# Minibinder mutations at an acidic, partly aromatic site on a DUF7336 protein

A surface crowded with glutamates and interspersed with aromatic side chains sets a binder two chemical tasks: covering nonpolar patches, and replacing the water it strips from charged and polar groups. The site considered here, formed by strands and loops of a DUF7336 domain-containing protein from Bacteroidota, is such a surface. All structures and binding changes below are computed, not measured in the laboratory.

Target sequence: MKTVFILHHSYELEEYEETKLIGAYSTREQTELAINRLKDKNGFKYRPDAFEISEYELDQDNWTEGFATMTTIQVKSKNDTWITVQAECLPNNQYQICELYENDLLGEFKHLDIVECEEKENDLFAVKLISKSDTQSRNDER

Starting binder sequence: MSASEREAFRRRNALIDRAYNLIRNAGPPPTRLEERQLERRFRRLVREGRRAGLLDDETRRRLRRLYRRVFGER

Predicted starting complex, target first:
Amino acid sequence: MKTVFILHHSYELEEYEETKLIGAYSTREQTELAINRLKDKNGFKYRPDAFEISEYELDQDNWTEGFATMTTIQVKSKNDTWITVQAECLPNNQYQICELYENDLLGEFKHLDIVECEEKENDLFAVKLISKSDTQSRNDER
Amino acid sequence: MSASEREAFRRRNALIDRAYNLIRNAGPPPTRLEERQLERRFRRLVREGRRAGLLDDETRRRLRRLYRRVFGER
Repeated sequence: MKTVFILHHSYELEEYEETKLIGAYSTREQTELAINRLKDKNGFKYRPDAFEISEYELDQDNWTEGFATMTTIQVKSKNDTWITVQAECLPNNQYQICELYENDLLGEFKHLDIVECEEKENDLFAVKLISKSDTQSRNDER
Repeated sequence: MSASEREAFRRRNALIDRAYNLIRNAGPPPTRLEERQLERRFRRLVREGRRAGLLDDETRRRLRRLYRRVFGER
């Protein structure tokens, strides 16, 4: 398995970032030669340090899932107060709790639990445990 | 909570939702370039929130925690 070198040139405008994919090269040396050819041209010469070489493994998927939707839900804390956490939306009004840092503040419903919510005044409140998965591997393929 | 307070709460949560969606849908960056690009997008999102008056203490704290987890501020 071989790698490819991808050359980008990026620079940030006030409210917009512009990144150009310049090319793909078989070696780092060829990529550096491309930088030397381009660094003095218009657009590039204002940001000569904005060339970036990225190495990718050929024939390797770097993204194996489609889009996910993260949303805010309310869950009960250890102190029986509502706290705001992030969850991934799942089919059938289910949500997987994905709060990254505050699992020790959570009450009954924990990180990676799947819950059902009730909507009140456009907010989602976790009301039912569907699945506990913080210690369980979910492998639907074997 | 008043309707005005409810709307402000919703707008702040929408900002946080955008930040989490950005991170979740980026996946693990395969290169340092993509990691830096993701970090710049996150920082821009935070700047947008600041300009919109959305960065109260709670929102700022939640965004900082997410940033540290993903980009490793030590």

The starting design, a helical minibinder of 74 residues, cannot be placed on the target with confidence. It serves as the first running best, and each candidate is built from and compared with the running best of the moment. All mutations are in the binder.

## 1. I16R

I16R, in helix 1, is predicted to diminish binding. It replaces a branched hydrocarbon with a positive charge, which might seem to suit an acidic target. Neither version docks reliably, however, so contacts cannot explain the result. The starting design is retained.

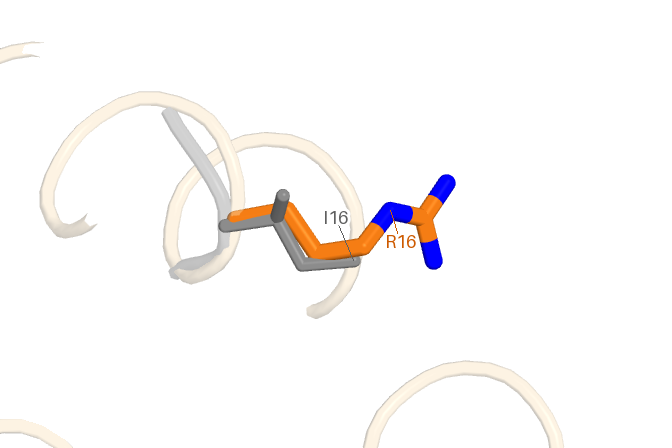
I16R with the old binder laid onto the new pose, the old side chain gray and the new one orange; target residues, blue in these close-ups, are too distant to be drawn here. In every panel, a dashed line is a polar contact in that particular model; some don't hold up in repeat predictions, and the text doesn't count them.

## 2. Y20Q

With Y20Q, also in helix 1, predicted affinity decreases. Glutamine can form hydrogen bonds but lacks tyrosine's broad aromatic face. Losing that surface may matter, although the pose is too uncertain to tell. Y20 stays.

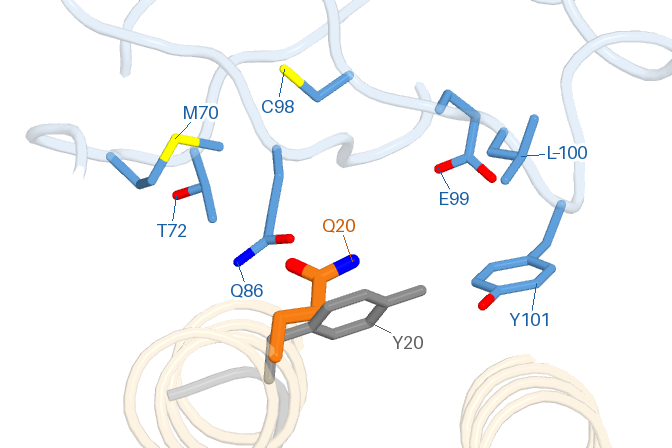
Y20Q with target residues including M70, Q86 and E99.

## 3. R62E

The helix 3 charge reversal R62E lowers predicted affinity and is discarded. An added carboxylate could be repelled by the acidic target, but this is an inference from chemistry alone, since the binder's placement remains unresolved.

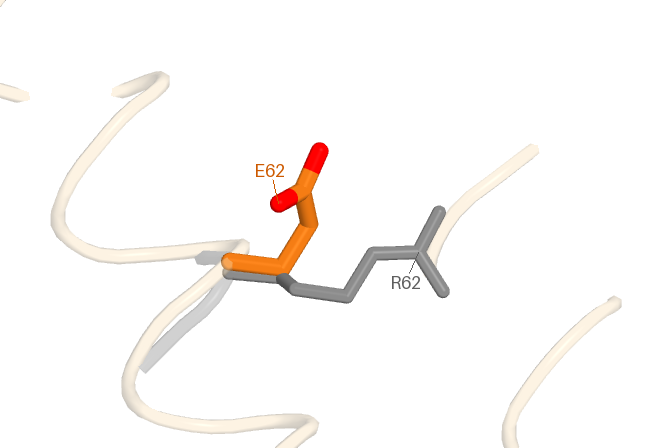
R62E with the old binder laid onto the new pose and no target residue near enough to be drawn.

## 4. I16M/A26P

The pair I16M/A26P is predicted to diminish binding. Methionine puts a more flexible side chain in helix 1, while proline constrains the following loop and removes a backbone NH. No dependable pose emerges, the two effects cannot be separated, and neither mutation is kept.

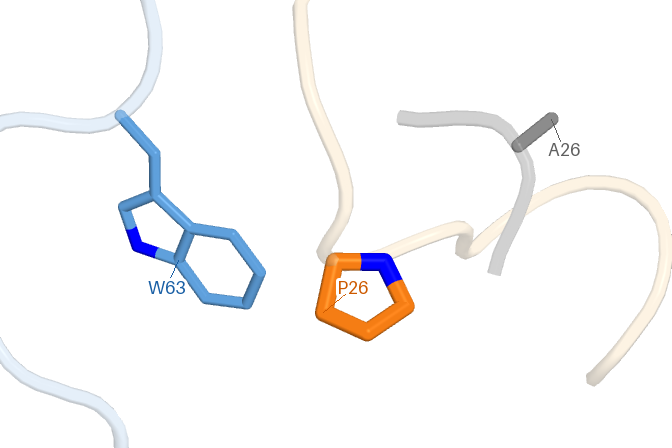
A26P beside target W63, with the old binder laid onto the new pose.

## 5. R65L

R65L, in helix 3, leaves predicted affinity essentially unchanged. The leucine is modelled against the ring of target Y101, whereas the arginine had no trustworthy placement. This nonpolar pairing is reasonable but brings no net gain, so the starting design remains the running best.

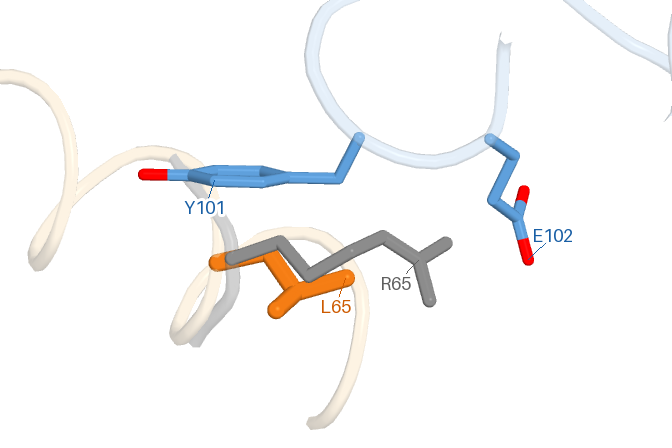
R65L with target Y101 and E102.

## 6. N25H

Predicted affinity decreases with N25H, in the loop between helices 1 and 2. A small amide gives way to a bulkier imidazole ring, but neither form yields a pose firm enough to suggest a cause. N25 is kept.

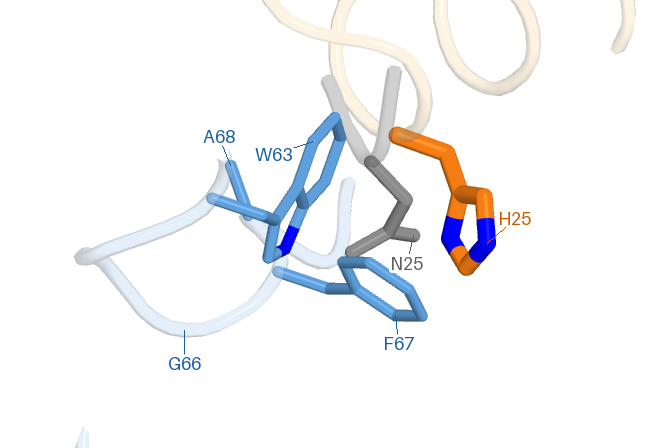
N25H with target W63, G66, F67 and A68.

## 7. A26K/L33F

A26K/L33F is predicted to boost binding, and the previously uncertain pose becomes well defined. In the binder's loop, K26 lies along target E65, G66, F67 and A68, makes a backbone-to-backbone hydrogen bond with G66, and forms a salt bridge with E88. In helix 2, F33 rests against target H8 and E52.

Lysine offers a long hydrocarbon stem for packing and a charged tip for the glutamate, while phenylalanine offers a flat face to the strands. This candidate alone cannot divide the credit. Both mutations enter the running best.

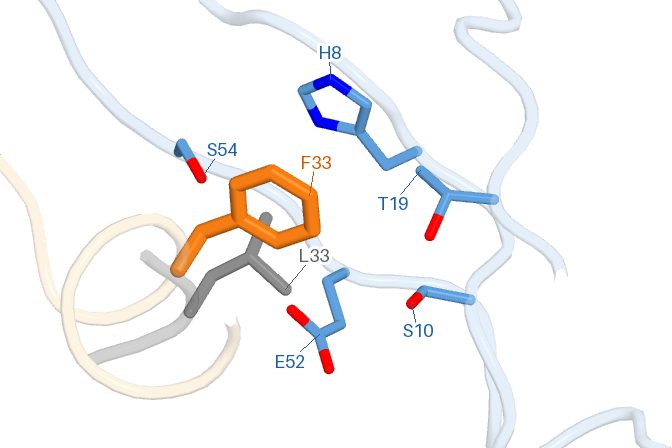
L33F with target H8, S10, T19, E52 and S54.

## 8. R24Y

The loop mutation R24Y produces a large increase in predicted affinity. The arginine lay against target F67 and shared a backbone hydrogen bond with A68; the tyrosine instead contacts target M70. Elsewhere, binder E58 loses its hydrogen bond to target Y101.

Aromatic rings pair well with methionine's polarizable side chain, which plausibly outweighs the lost hydrogen bonds. Y24 is carried forward.

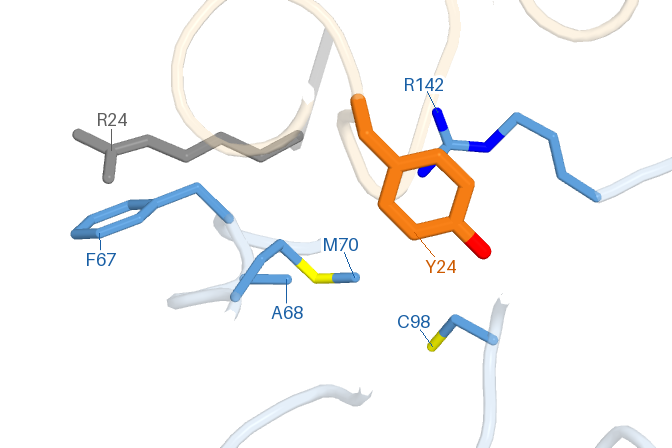
R24Y with target residues including F67, A68, M70 and C98.

## 9. K26A

Reverting the loop lysine through K26A is predicted to diminish binding. The salt bridge to target E88 and the packing along E65, G66 and F67 disappear, and alanine only grazes W63. Binder N25, P29 and P30 also lose contact with W63.

New contacts, from binder N25 to target F67 and the A68 backbone and from binder Y20 to target E99, apparently do not compensate. The reversion isolates a contribution from K26, which stays.

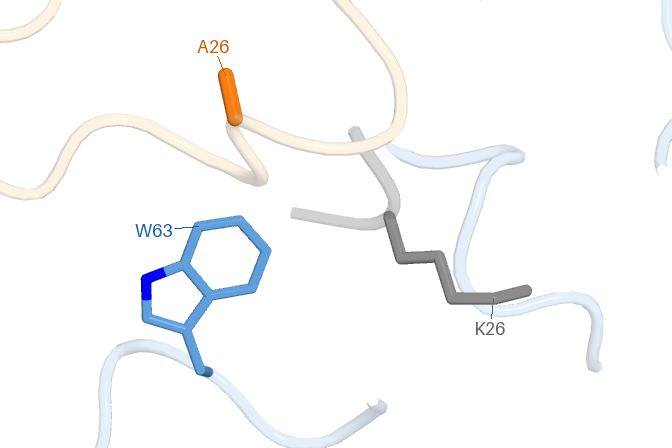
K26A near target W63, with the old binder laid onto the new pose.

## 10. G27A

G27A, at the next loop position, decreases predicted affinity. Either residue makes only marginal contact, glycine with target W63 and E65, alanine with W63 and R142. Binder Q37 gains a hydrogen bond to target E17, but binder P29 leaves W63 and binder R43 loses its salt bridge to target E12.

The direct contacts explain little; the loop may need glycine's backbone freedom. G27 is retained.

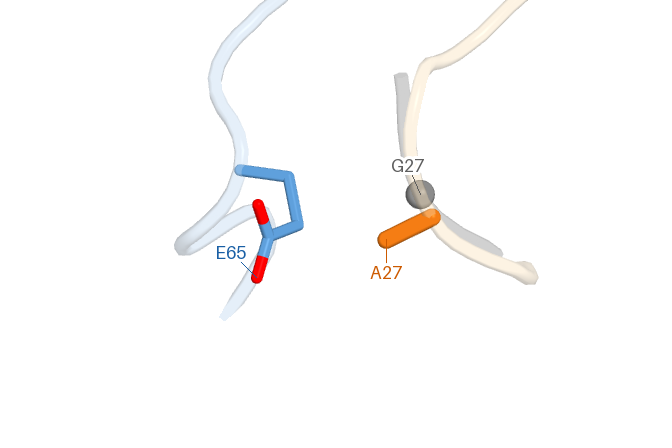
G27A beside target E65.

## 11. R40T

Predicted affinity holds about steady with R40T in helix 2. Arginine hydrogen-bonds to target S10 and lies against Y11 and E12, while the shorter threonine reaches only E12. Binder Q37 gains a hydrogen bond to target E17, and binder P30 loses contact with target Y56.

The arginine's extra contacts thus appear dispensable or readily offset. The running best is unchanged.

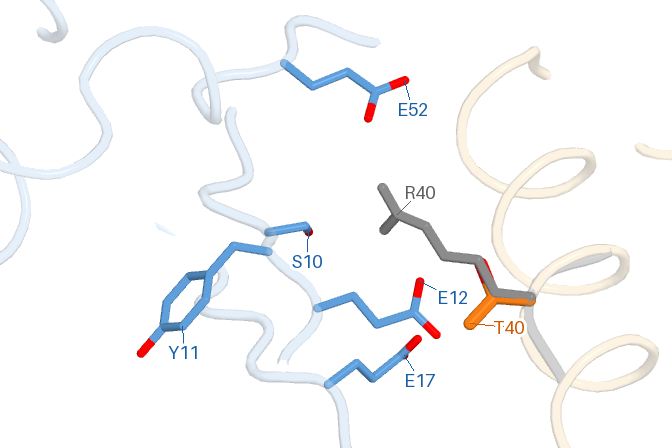
R40T with target residues including S10, Y11 and E12.

## 12. F33L

The helix 2 reversion F33L sharply decreases predicted affinity. Leucine still touches target H8 and E52 but no longer reaches T19. Farther away, binder K26 loses its packing along target E65, G66 and F67, while binder Y20 gains contact with target L100.

Both side chains are hydrophobic, so size and shape probably make the difference: the ring may seat helix 2 in a way that also positions the loop. F33 stays, its contribution now isolated.

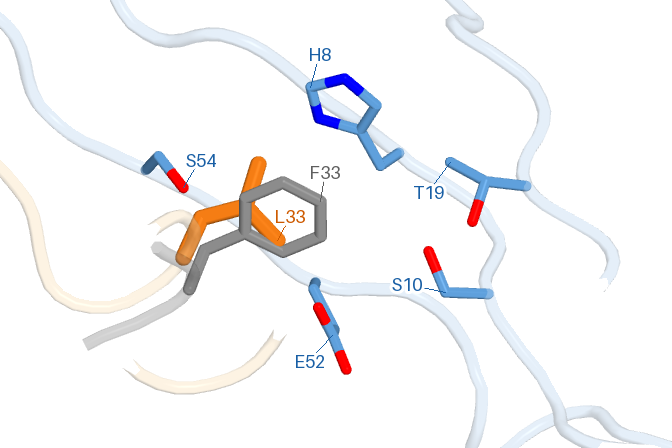
F33L with target H8, S10, T19, E52 and S54.

## 13. R62W

R62W, in helix 3, is predicted to diminish binding. It exchanges a salt bridge to target E99 for indole contacts with target Q86, L100 and Y101, and the backbone of binder F33 gains a hydrogen bond to target E52.

Both tryptophan and the earlier glutamate remove the positive charge, suggesting that pairing with E99 is worth more here than added nonpolar surface. R62 is kept.

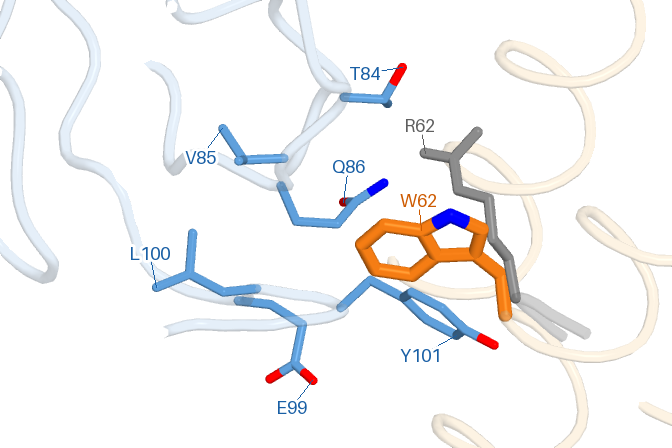
R62W with target residues including Q86, E99, L100 and Y101.

## 14. R36K

R36K, in helix 2, has no appreciable effect on predicted affinity. Lysine preserves the salt bridge to target E52, while binder F33 and R44 gain contacts with target S10 and Y16, respectively. Either positive side chain seems to serve, and the running best keeps R36.

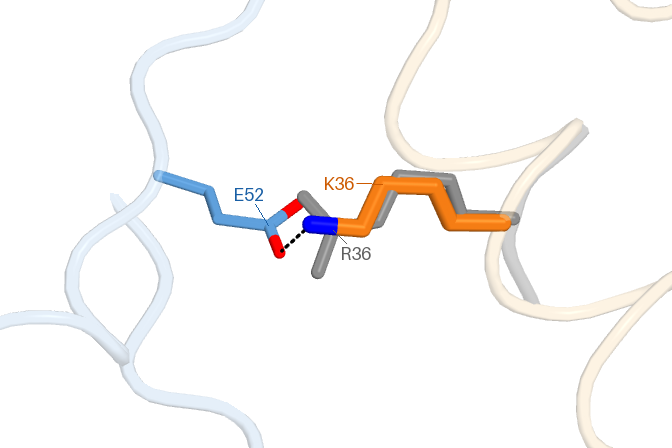
R36K beside target E52.

## 15. K26N

With the loop mutation K26N, predicted affinity falls. Asparagine just brushes target G66, giving up the E88 salt bridge and the packing along E65, G66 and F67. Binder E34 gains contact with target Y56.

Like alanine, asparagine is short and neutral, so the position probably needs lysine's reach, its charge, or both. K26 again stays.

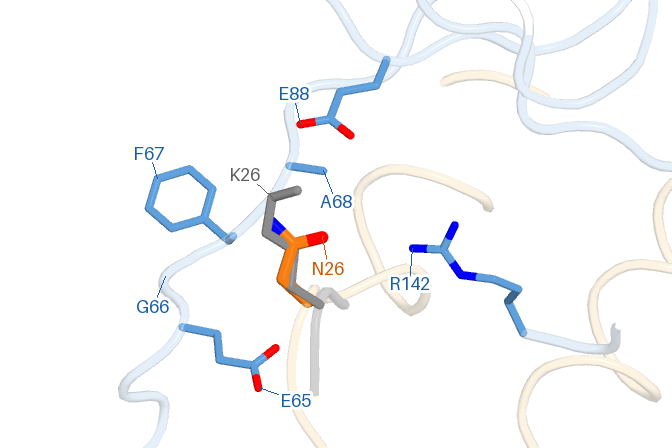
K26N with target residues including E65, G66, F67 and E88.

## 16. N13L/E34Q

N13L/E34Q is predicted to diminish binding greatly. Beforehand, N13 in helix 1 contacts target T72, and E34 in helix 2 lightly touches target Y56 and W63. Afterward, the binder can no longer be placed reliably.

One mutation removes a polar amide and the other a negative charge, but the modest original contacts do not explain so large a loss. Neither can be blamed individually, and both are dropped.

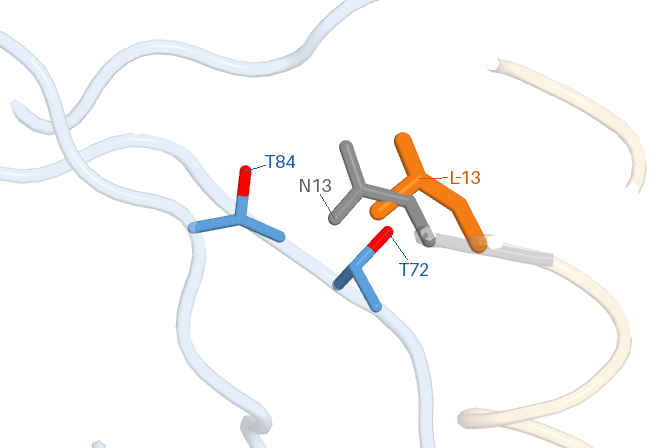
N13L with target T72 and T84.

## 17. D17N

D17N, in helix 1, is predicted to boost binding. Aspartate contacted target T71 and hydrogen-bonded to the T72 backbone. Asparagine instead hydrogen-bonds to the M70 backbone and to Q86, against which it also rests. Binder N13 moves from target T72 to T84, adding a hydrogen bond, and binder Y20 gains contact with target E99. Binder R43 loses its salt bridge to target E12.

The amide can donate as well as accept hydrogen bonds and removes a negative charge facing an acidic protein; either property could account for the gain. N17 joins the running best.

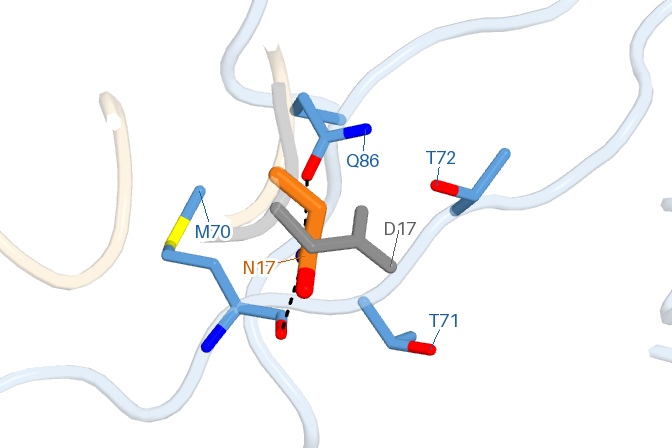
D17N with target M70, T71, T72 and Q86.

## What the predictions favor at this site

The best design overall carries D17N/R24Y/A26K/L33F. It has a confidently modelled interface and much higher predicted affinity than the starting design.

Final binder sequence: MSASEREAFRRRNALINRAYNLIYNKGPPPTRFEERQLERRFRRLVREGRRAGLLDDETRRRLRRLYRRVFGER

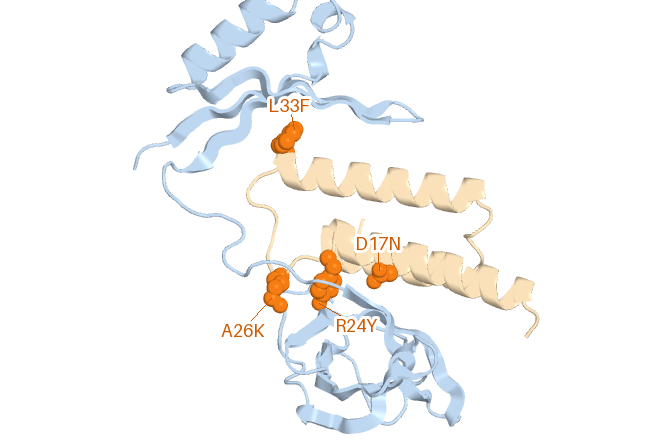
The final complex, with the target pale blue, the binder pale orange and side chains that differ from the start as orange spheres.

The predictions favor aromatic side chains at two binder positions: F33 over target H8, S10 and E52, and Y24 against target A68, M70 and C98. Binder Y20 also covers M70, and the loop's N25, P29 and P30 gather around target W63. On helix 1, a neutral amide is preferred at position 17, where it joins N21 in hydrogen-bonding to the target's M70 backbone.

Positive charge is favored at particular binder sites. Position 26 does best with a long lysine reaching target E88, and position 62 with an arginine meeting target E99. Position 36 accepts arginine or lysine opposite target E52, whereas position 40 tolerates threonine. Charge alone is an unreliable guide, since arginine is disfavored at position 16, albeit in an uncertain pose, and is far inferior to tyrosine at position 24.

The predictions argue against leucine at binder position 33, short neutral residues at 26, alanine in place of G27, glutamate or tryptophan at 62, and the combination N13L/E34Q. They favor a binder that sets aromatic rings on the target's strands, offers amides to its polar groups, and places positive side chains within reach of specific glutamates.